# Reshaping a nanobody against a tautomerase-domain protein

The target was a 4-oxalocrotonate tautomerase domain-containing protein from Actinomycetes: MPHVTVHLCEDLLDDDSSRAIIHHLTEAVAGVAGGWARPLVVVELFGVPRAHWGLGGTPAVEHVANVTLAVRDRAFDDSVIPDAAARFIAAITDGMLAALGEGIRKNLNVLTLGVPSGRSGVGGEVATWDSTTPSPVP

The starting binder was a 118-residue nanobody: QVQLVESGGGLVQAGGSLRLSCAASGFTSNSLVMAWFRRAPGKEREFVAAIRLSDDILFYTDSVKGRFTISRDHAKNTVSLQMNSLRPEDTAVYYCATVDSLRDYFYWGQGTRVTVSA

Predicted complex (target, then binder):
Amino acid sequence: MPHVTVHLCEDLLDDDSSRAIIHHLTEAVAGVAGGWARPLVVVELFGVPRAHWGLGGTPAVEHVANVTLAVRDRAFDDSVIPDAAARFIAAITDGMLAALGEGIRKNLNVLTLGVPSGRSGVGGEVATWDSTTPSPVP
Amino acid sequence: QVQLVESGGGLVQAGGSLRLSCAASGFTSNSLVMAWFRRAPGKEREFVAAIRLSDDILFYTDSVKGRFTISRDHAKNTVSLQMNSLRPEDTAVYYCATVDSLRDYFYWGQGTRVTVSA
Repeated sequence: MPHVTVHLCEDLLDDDSSRAIIHHLTEAVAGVAGGWARPLVVVELFGVPRAHWGLGGTPAVEHVANVTLAVRDRAFDDSVIPDAAARFIAAITDGMLAALGEGIRKNLNVLTLGVPSGRSGVGGEVATWDSTTPSPVP
Repeated sequence: QVQLVESGGGLVQAGGSLRLSCAASGFTSNSLVMAWFRRAPGKEREFVAAIRLSDDILFYTDSVKGRFTISRDHAKNTVSLQMNSLRPEDTAVYYCATVDSLRDYFYWGQGTRVTVSA
């Protein structure tokens, strides 16, 4: 399951923006990974008070948003998803701007993480996959 | 183990309808979706439709929205694809598939052929 974690200044987060972020990031990830992924995209939103957001040792005074995508590491194999990292970063960036406006662009960071087989789990069971078996699951 | 058996394929004229069925067994609590994929001659397998098993929410690729309907019969543990307003470009082998949260494998059926004549 693709996991998207968003940390953003809490004054950017309300009922309307939360729905928009969840929607646009779900569409962004599904657009790169494939439509089958849409029901499986998890989006978690964390509002951070400006006094709790440090940059260079002091609280940030500008709008700040960090987005972390975690997917199975095989998603970054070109035979599975061509140019996946660049496409995820572009799509997630566009989704965040659609939800929050152009003004956050310079303060929007996107990180993509590939989770190796055997390094995730569900209900205490370890998830594993075979890199030699074709699968559209990222 | 998960087993998937597709049926309902055949030859149909453009504008016609077919209903595909997928009989499924061996699901676990980790089975997330049932999906239909298709492979046209000389092309890669593409996503068509999915149903999320936790809440029956439906997903479609754009080219089939409004024409195809995925549905589930909980009593028979089957998933169906009603295909209406068929076009020659819908000609393909259609595969039923499922994905497990713990494994990378799609469990695939053997496929059922759909041919749409002009």

The site included a helical patch of the target (G35, W36, R38, P39, L40), two of its arginines (R72, R74), its N-terminal M1, and loop residues from V122 to P138. The nanobody's framework residues F37 and F47 lay against target W36, CDR1 and CDR2 covered more of the helical patch, and CDR3 reached the arginines and the C-terminal tail.

All structures and effects described here were computed, not measured. Numbering is sequential along each chain and follows no antibody scheme. Each mutant was made from the running best and compared with it.

## The CDR2 edge and the middle of CDR3

Think of R52W, in CDR2, as a predicted downgrade to binding. The arginine had only grazed target P39, and with tryptophan the nanobody could not be placed reliably. So light a contact did not explain the loss, and the starting design remained the running best.

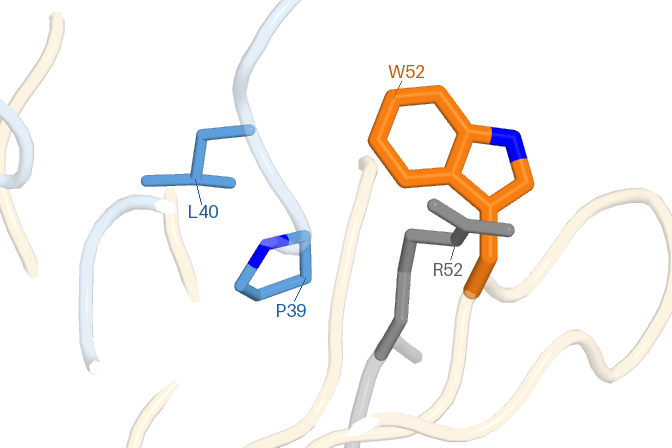
R52W beside target P39 and L40, with the old side chain gray, the new one orange and target residues blue. Each close-up shows one of several predicted models, with close polar atoms joined by dashes; the text goes by what most predictions agree on, which may be fewer bonds.

R52Y together with L102N was expected to weaken the complex. Binder L102 had rested against target V122, E125 and A127 and shared a backbone hydrogen bond with T128, whereas the mutant's position was uncertain. A polar amide may have suited that surface less well than leucine, but either change could have been responsible.

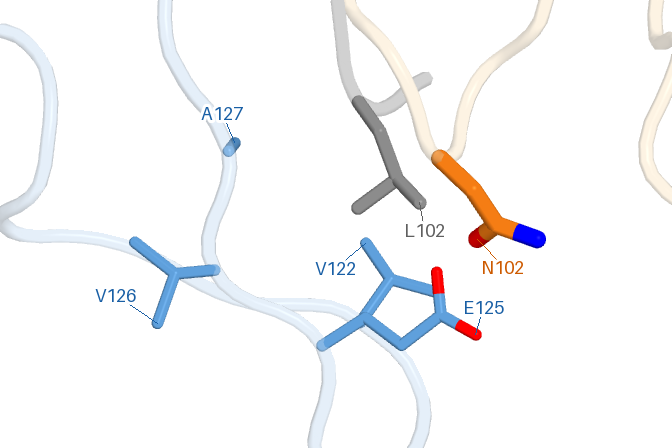
L102N, laid onto the earlier design's pose, with target V122, E125, V126 and A127.

For this binder, L102V with R103E was computed to be about binding-neutral. Valine kept the backbone bond to target T128 and the contact with E125, but no longer reached V122 or A127. Glutamate lost the backbone hydrogen bond that binder R103 had made to target R72. Those contacts seemed dispensable in this combination, though the pair was not carried forward.

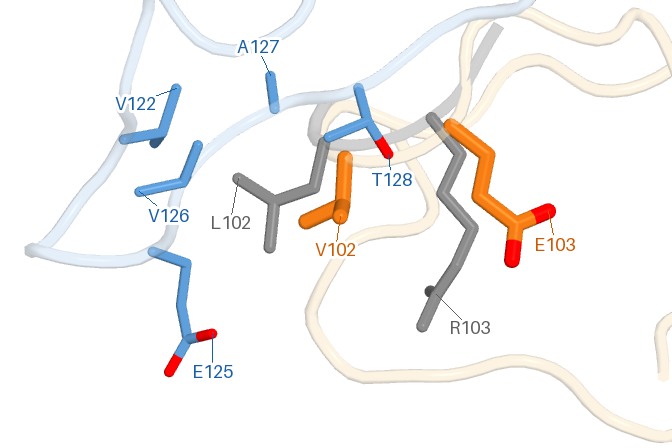
L102V and R103E near target V122, E125, V126, A127 and T128.

## Around target R72 and W36

S101A was likely an improvement, by prediction, and became the running best. Both residues hydrogen-bonded to target R72 through the backbone, so that bond had no need of the serine hydroxyl. Nearby, binder Y105 gained contact with target W36 and R72, including a hydrogen bond to the latter, while binder D104 lost its salt bridge to R72 and its packing against R74. The benefit may have come from this local rearrangement.

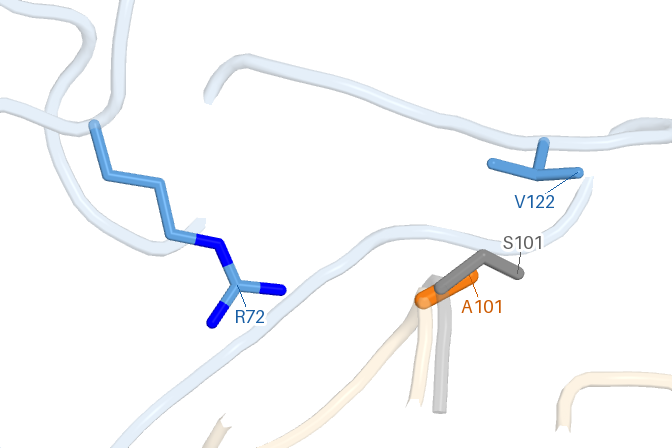
S101A with target R72 and V122.

With V99Y engineered in, the target was predicted to find the nanobody a tighter partner, and the change was kept. Valine had touched only target W36, whereas tyrosine spanned W36 and L40 and hydrogen-bonded to R72. A ring with a polar tip plausibly suited this spot, where hydrophobic surface met an arginine. Binder D104 regained its salt bridge to target R72, while binder Y105 exchanged its W36 contact and R72 hydrogen bond for contact with target T133.

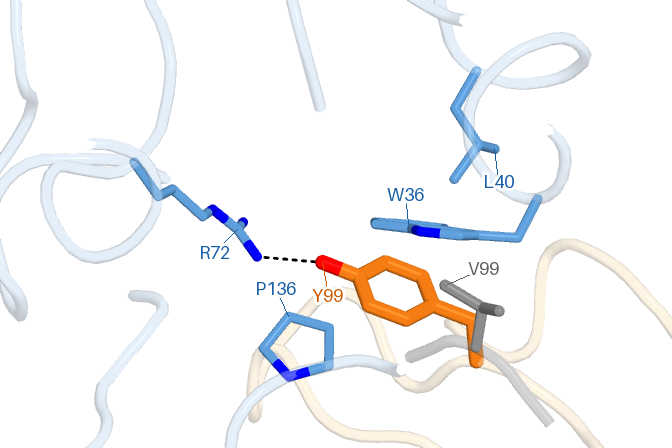
V99Y among target W36, L40, R72 and P136.

## CDR1 and CDR3 between the helical patch and the tail

Think of N30F with Y105G as a modelled upgrade to binding, and both joined the running best. In CDR1, phenylalanine settled against target V122 and E125, which asparagine had only brushed. Glycine gave up the tyrosine's packing against target T133 and P134, but neighboring binder F106 gained a backbone hydrogen bond with target S135 and contact with P138. Binder L102 let go of V122. Either added nonpolar coverage or a more pliable CDR3 could have accounted for the gain.

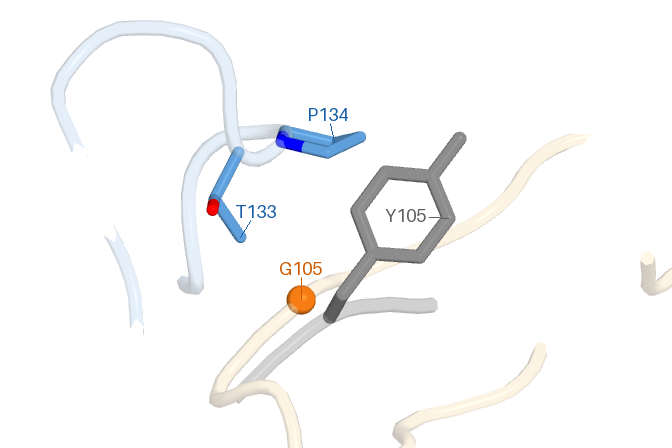
Y105G beside target T133 and P134.

Y99F was expected to weaken the complex greatly. Without the hydroxyl, the ring still touched target L40 but lost both W36 and the hydrogen bond to R72. Binder F106 also lost its hold on target S135 and P138. The hydroxyl therefore appeared to position the ring as well as supply a polar bond.

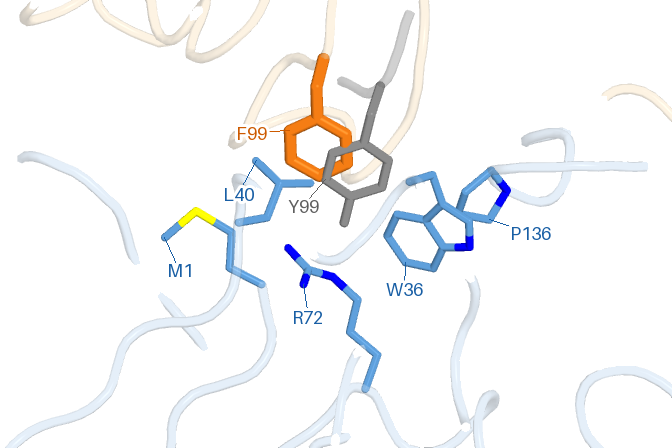
Y99F with target M1, W36, L40, R72 and P136.

For this binder, Y99S with L102H severely hindered predicted binding. The pair removed the tyrosine linking target W36, L40 and R72, along with the leucine lying against target E125 and A127. No dependable arrangement of the complex emerged, so the new side chains' contacts could not be read.

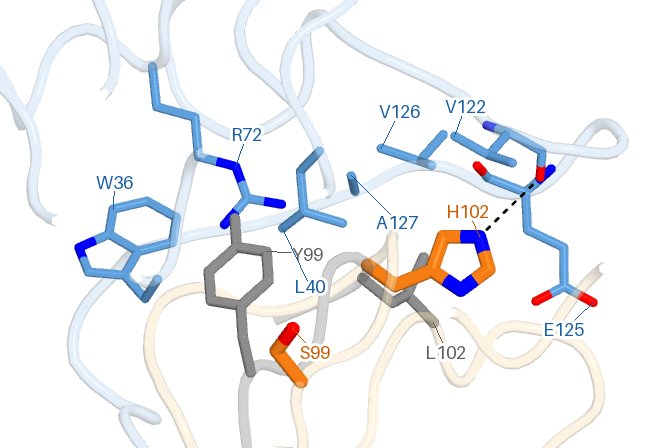
L102H and Y99S with target W36, L40, R72, V122, E125, V126 and A127.

R103K with G105D was likely a large setback, as modelled. Lysine, like arginine, only skimmed target R74, T128 and W129, and aspartate made glancing contact with target P136. Binder R45 gained contact with target P138, but the backbone bond between binder F106 and target S135 disappeared. Glycine may have allowed a loop shape that aspartate disfavored, although neither change was tested alone.

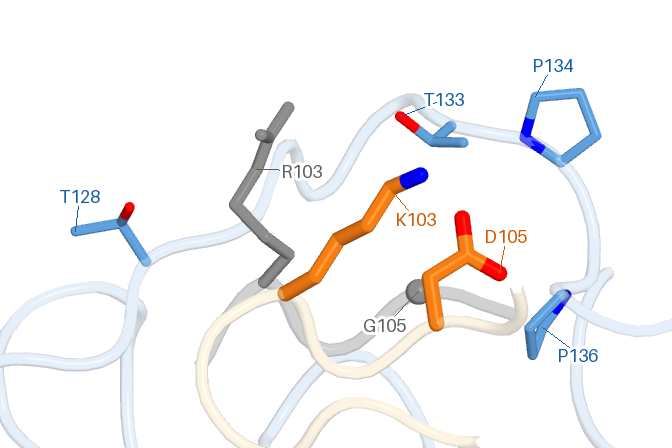
R103K and G105D near target T128, T133, P134 and P136.

## CDR2 beyond the contact surface

With L53V built in, the target was expected to find the nanobody an essentially unchanged partner, and the running best stood. Neither side chain made lasting contact with the target. Here too binder R45 picked up target P138 and binder F106 lost its bond to S135, which suggested that losing this bond was not enough to explain the previous mutant.

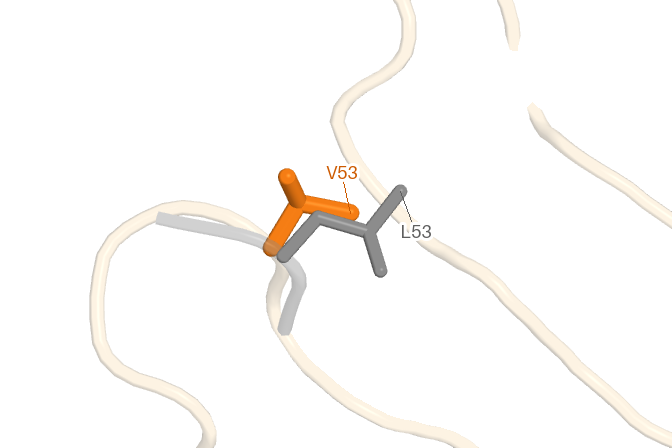
L53V, with no target residue close enough to be drawn.

## CDR3 and the target's arginines

Think of D104Y as a major downgrade to predicted binding. Aspartate had formed salt bridges with both target R72 and R74 while lying against W129. Tyrosine found contacts of its own, fitting against target R72, A127 and W129 and hydrogen-bonding to S120, but it carried no charge to pair with the arginines. Binder R52 also came away from target P39. The new packing apparently could not repay these losses.

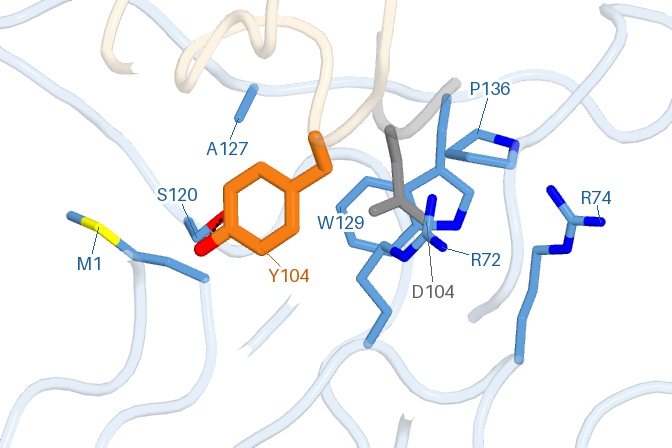
D104Y among target M1, R72, R74, S120, A127, W129 and P136.

D104E was expected to weaken the complex. Glutamate kept the charge and still lay against target R72 and W129, but it made neither salt bridge and instead hydrogen-bonded to the backbone of target M1. Binder Y99 also turned to M1, losing its W36 contact and R72 hydrogen bond. One extra methylene seemed enough to misplace the carboxylate, implying that length mattered as well as charge.

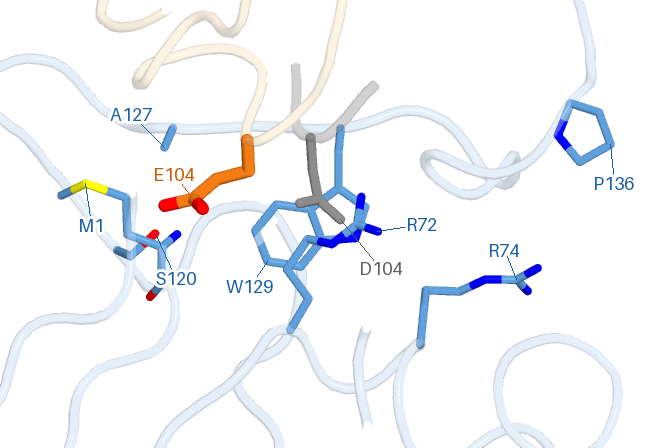
D104E among target M1, R72, R74, S120, A127, W129 and P136.

For this binder, Y99I with A101D was computed to hinder binding badly. Isoleucine held none of the tyrosine's contacts, while aspartate kept the backbone bond to target R72 and added contact with V122. Binder V33 and R52 also lost their packing against target L40 and P39. The missing tyrosine was the likelier cause, but a cost from the aspartate could not be excluded.

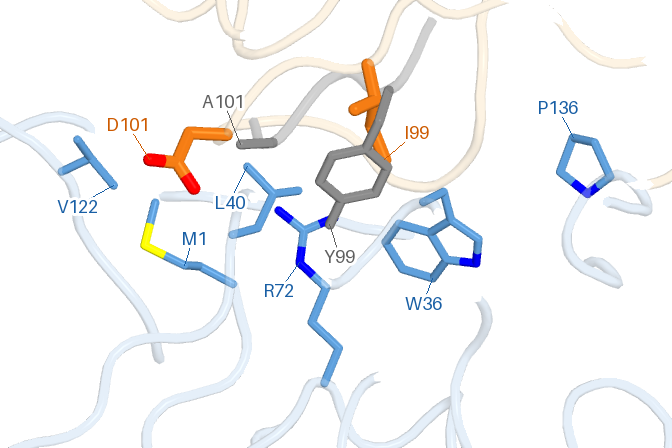
A101D and Y99I with target M1, W36, L40, R72, V122 and P136.

R103I was likely a wash in the prediction and was not kept. Arginine had sat loosely near target R74, T128, W129 and T133, and isoleucine made firmer contact with T133. That may have offset losses elsewhere, including the salt bridge from binder D104 to target R74. A positive charge did not appear necessary at this position.

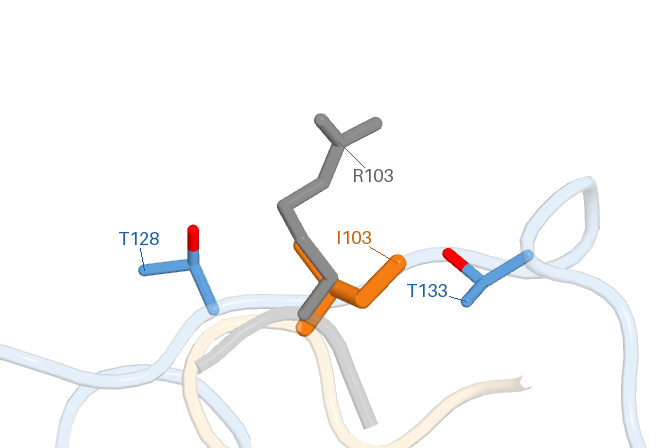
R103I beside target T128 and T133.

## The helical patch and its borders

With F59L engineered into CDR2, the target was predicted to find the nanobody a much looser partner. Leucine touched target R38 and P39 just as phenylalanine had, and binder R103 even gained a hydrogen bond to target T128, so the contacts did not explain the drop. Possibly a flat ring covered the proline and arginine better than a branched side chain could.

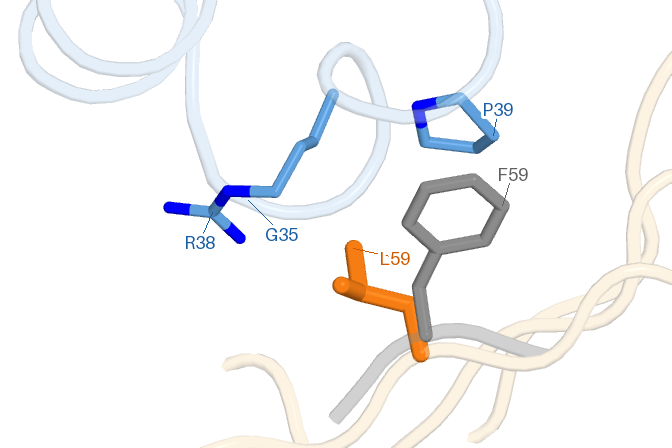
F59L with target G35, R38 and P39.

Think of Y99S, this time alone, as a steep downgrade to modelled binding. Serine scarcely reached target L40 and lost W36 and R72, while binder V33 slipped off L40. A hydroxyl on so short a side chain apparently could not stand in for tyrosine's. This change was thus sufficient for a large loss without L102H.

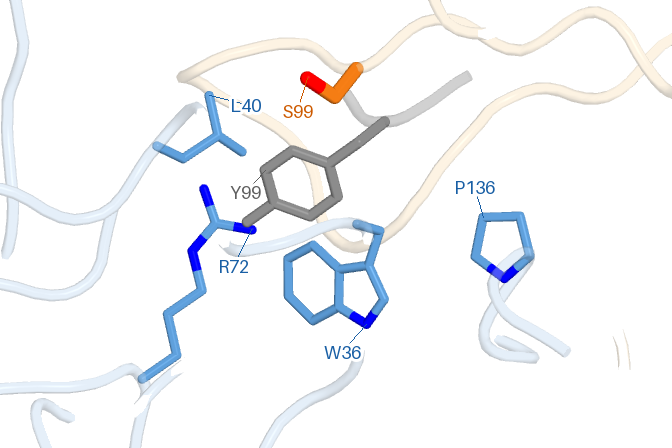
Y99S with target W36, L40, R72 and P136.

I57A with F106L was expected to strengthen the complex, and both were carried forward. Binder position 57 had no persistent target contact before or after. Leucine kept the phenylalanine's contacts with target W36 and P136, but its backbone hydrogen bond moved from target S135 to P134. Target P138 lost contact with this residue and with binder F37 and W108. A smaller side chain may have let the tail settle differently, though an indirect effect of I57A remained possible.

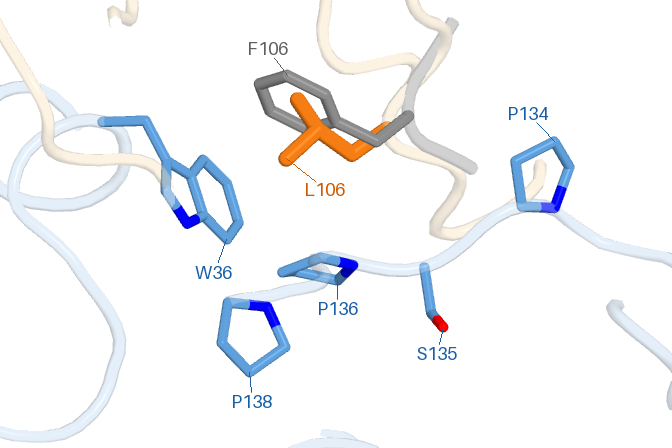
F106L with target W36, P134, S135, P136 and P138.

## The whole interface

The overall best design carried N30F, I57A, V99Y, S101A, Y105G and F106L. It was predicted to bind far better than the start, with a confidently modelled interface.

Its sequence was: QVQLVESGGGLVQAGGSLRLSCAASGFTSFSLVMAWFRRAPGKEREFVAAIRLSDDALFYTDSVKGRFTISRDHAKNTVSLQMNSLRPEDTAVYYCATYDALRDGLYWGQGTRVTVSA

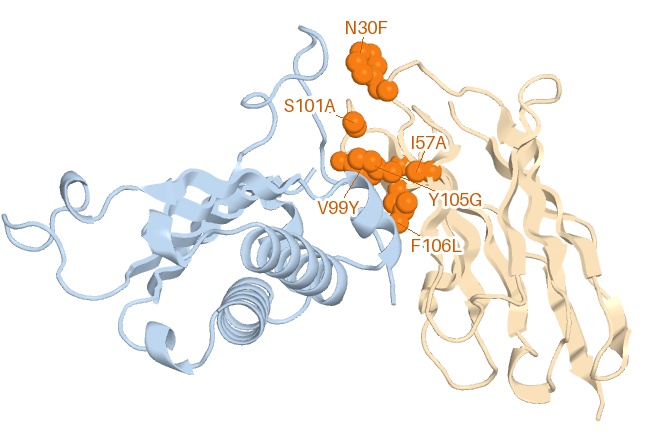
The final complex, with the target pale blue, the binder pale orange and side chains that differ from the start as orange spheres.

The predictions favored a binder built around two CDR3 side chains. Tyrosine at 99 laid its ring across target W36 and L40 and hydrogen-bonded to R72, while aspartate at 104 paired with target R72 and R74. On the helical patch they favored phenylalanine at binder position 59, against target R38 and P39. Binder L32, V33, F37 and F47 supplied further hydrophobic cover there but were never varied.

Along the target's loops, the favored binder combination was phenylalanine at 30, glycine at 105 and leucine at 106, each supported only by paired changes. Binder positions 101, 102 and 106 hydrogen-bonded through their backbones, with alanine preferred to serine at 101 and an aliphatic side chain the safest choice at 102. Positions 53 and 103 tolerated some variation.

The predictions argued against removing either the ring or the hydroxyl at binder position 99, lengthening or neutralizing the acid at 104, putting leucine at 59, or putting tryptophan at 52. Less certainly, they also disfavored tyrosine at 52, polar residues at 102 and aspartate at 105.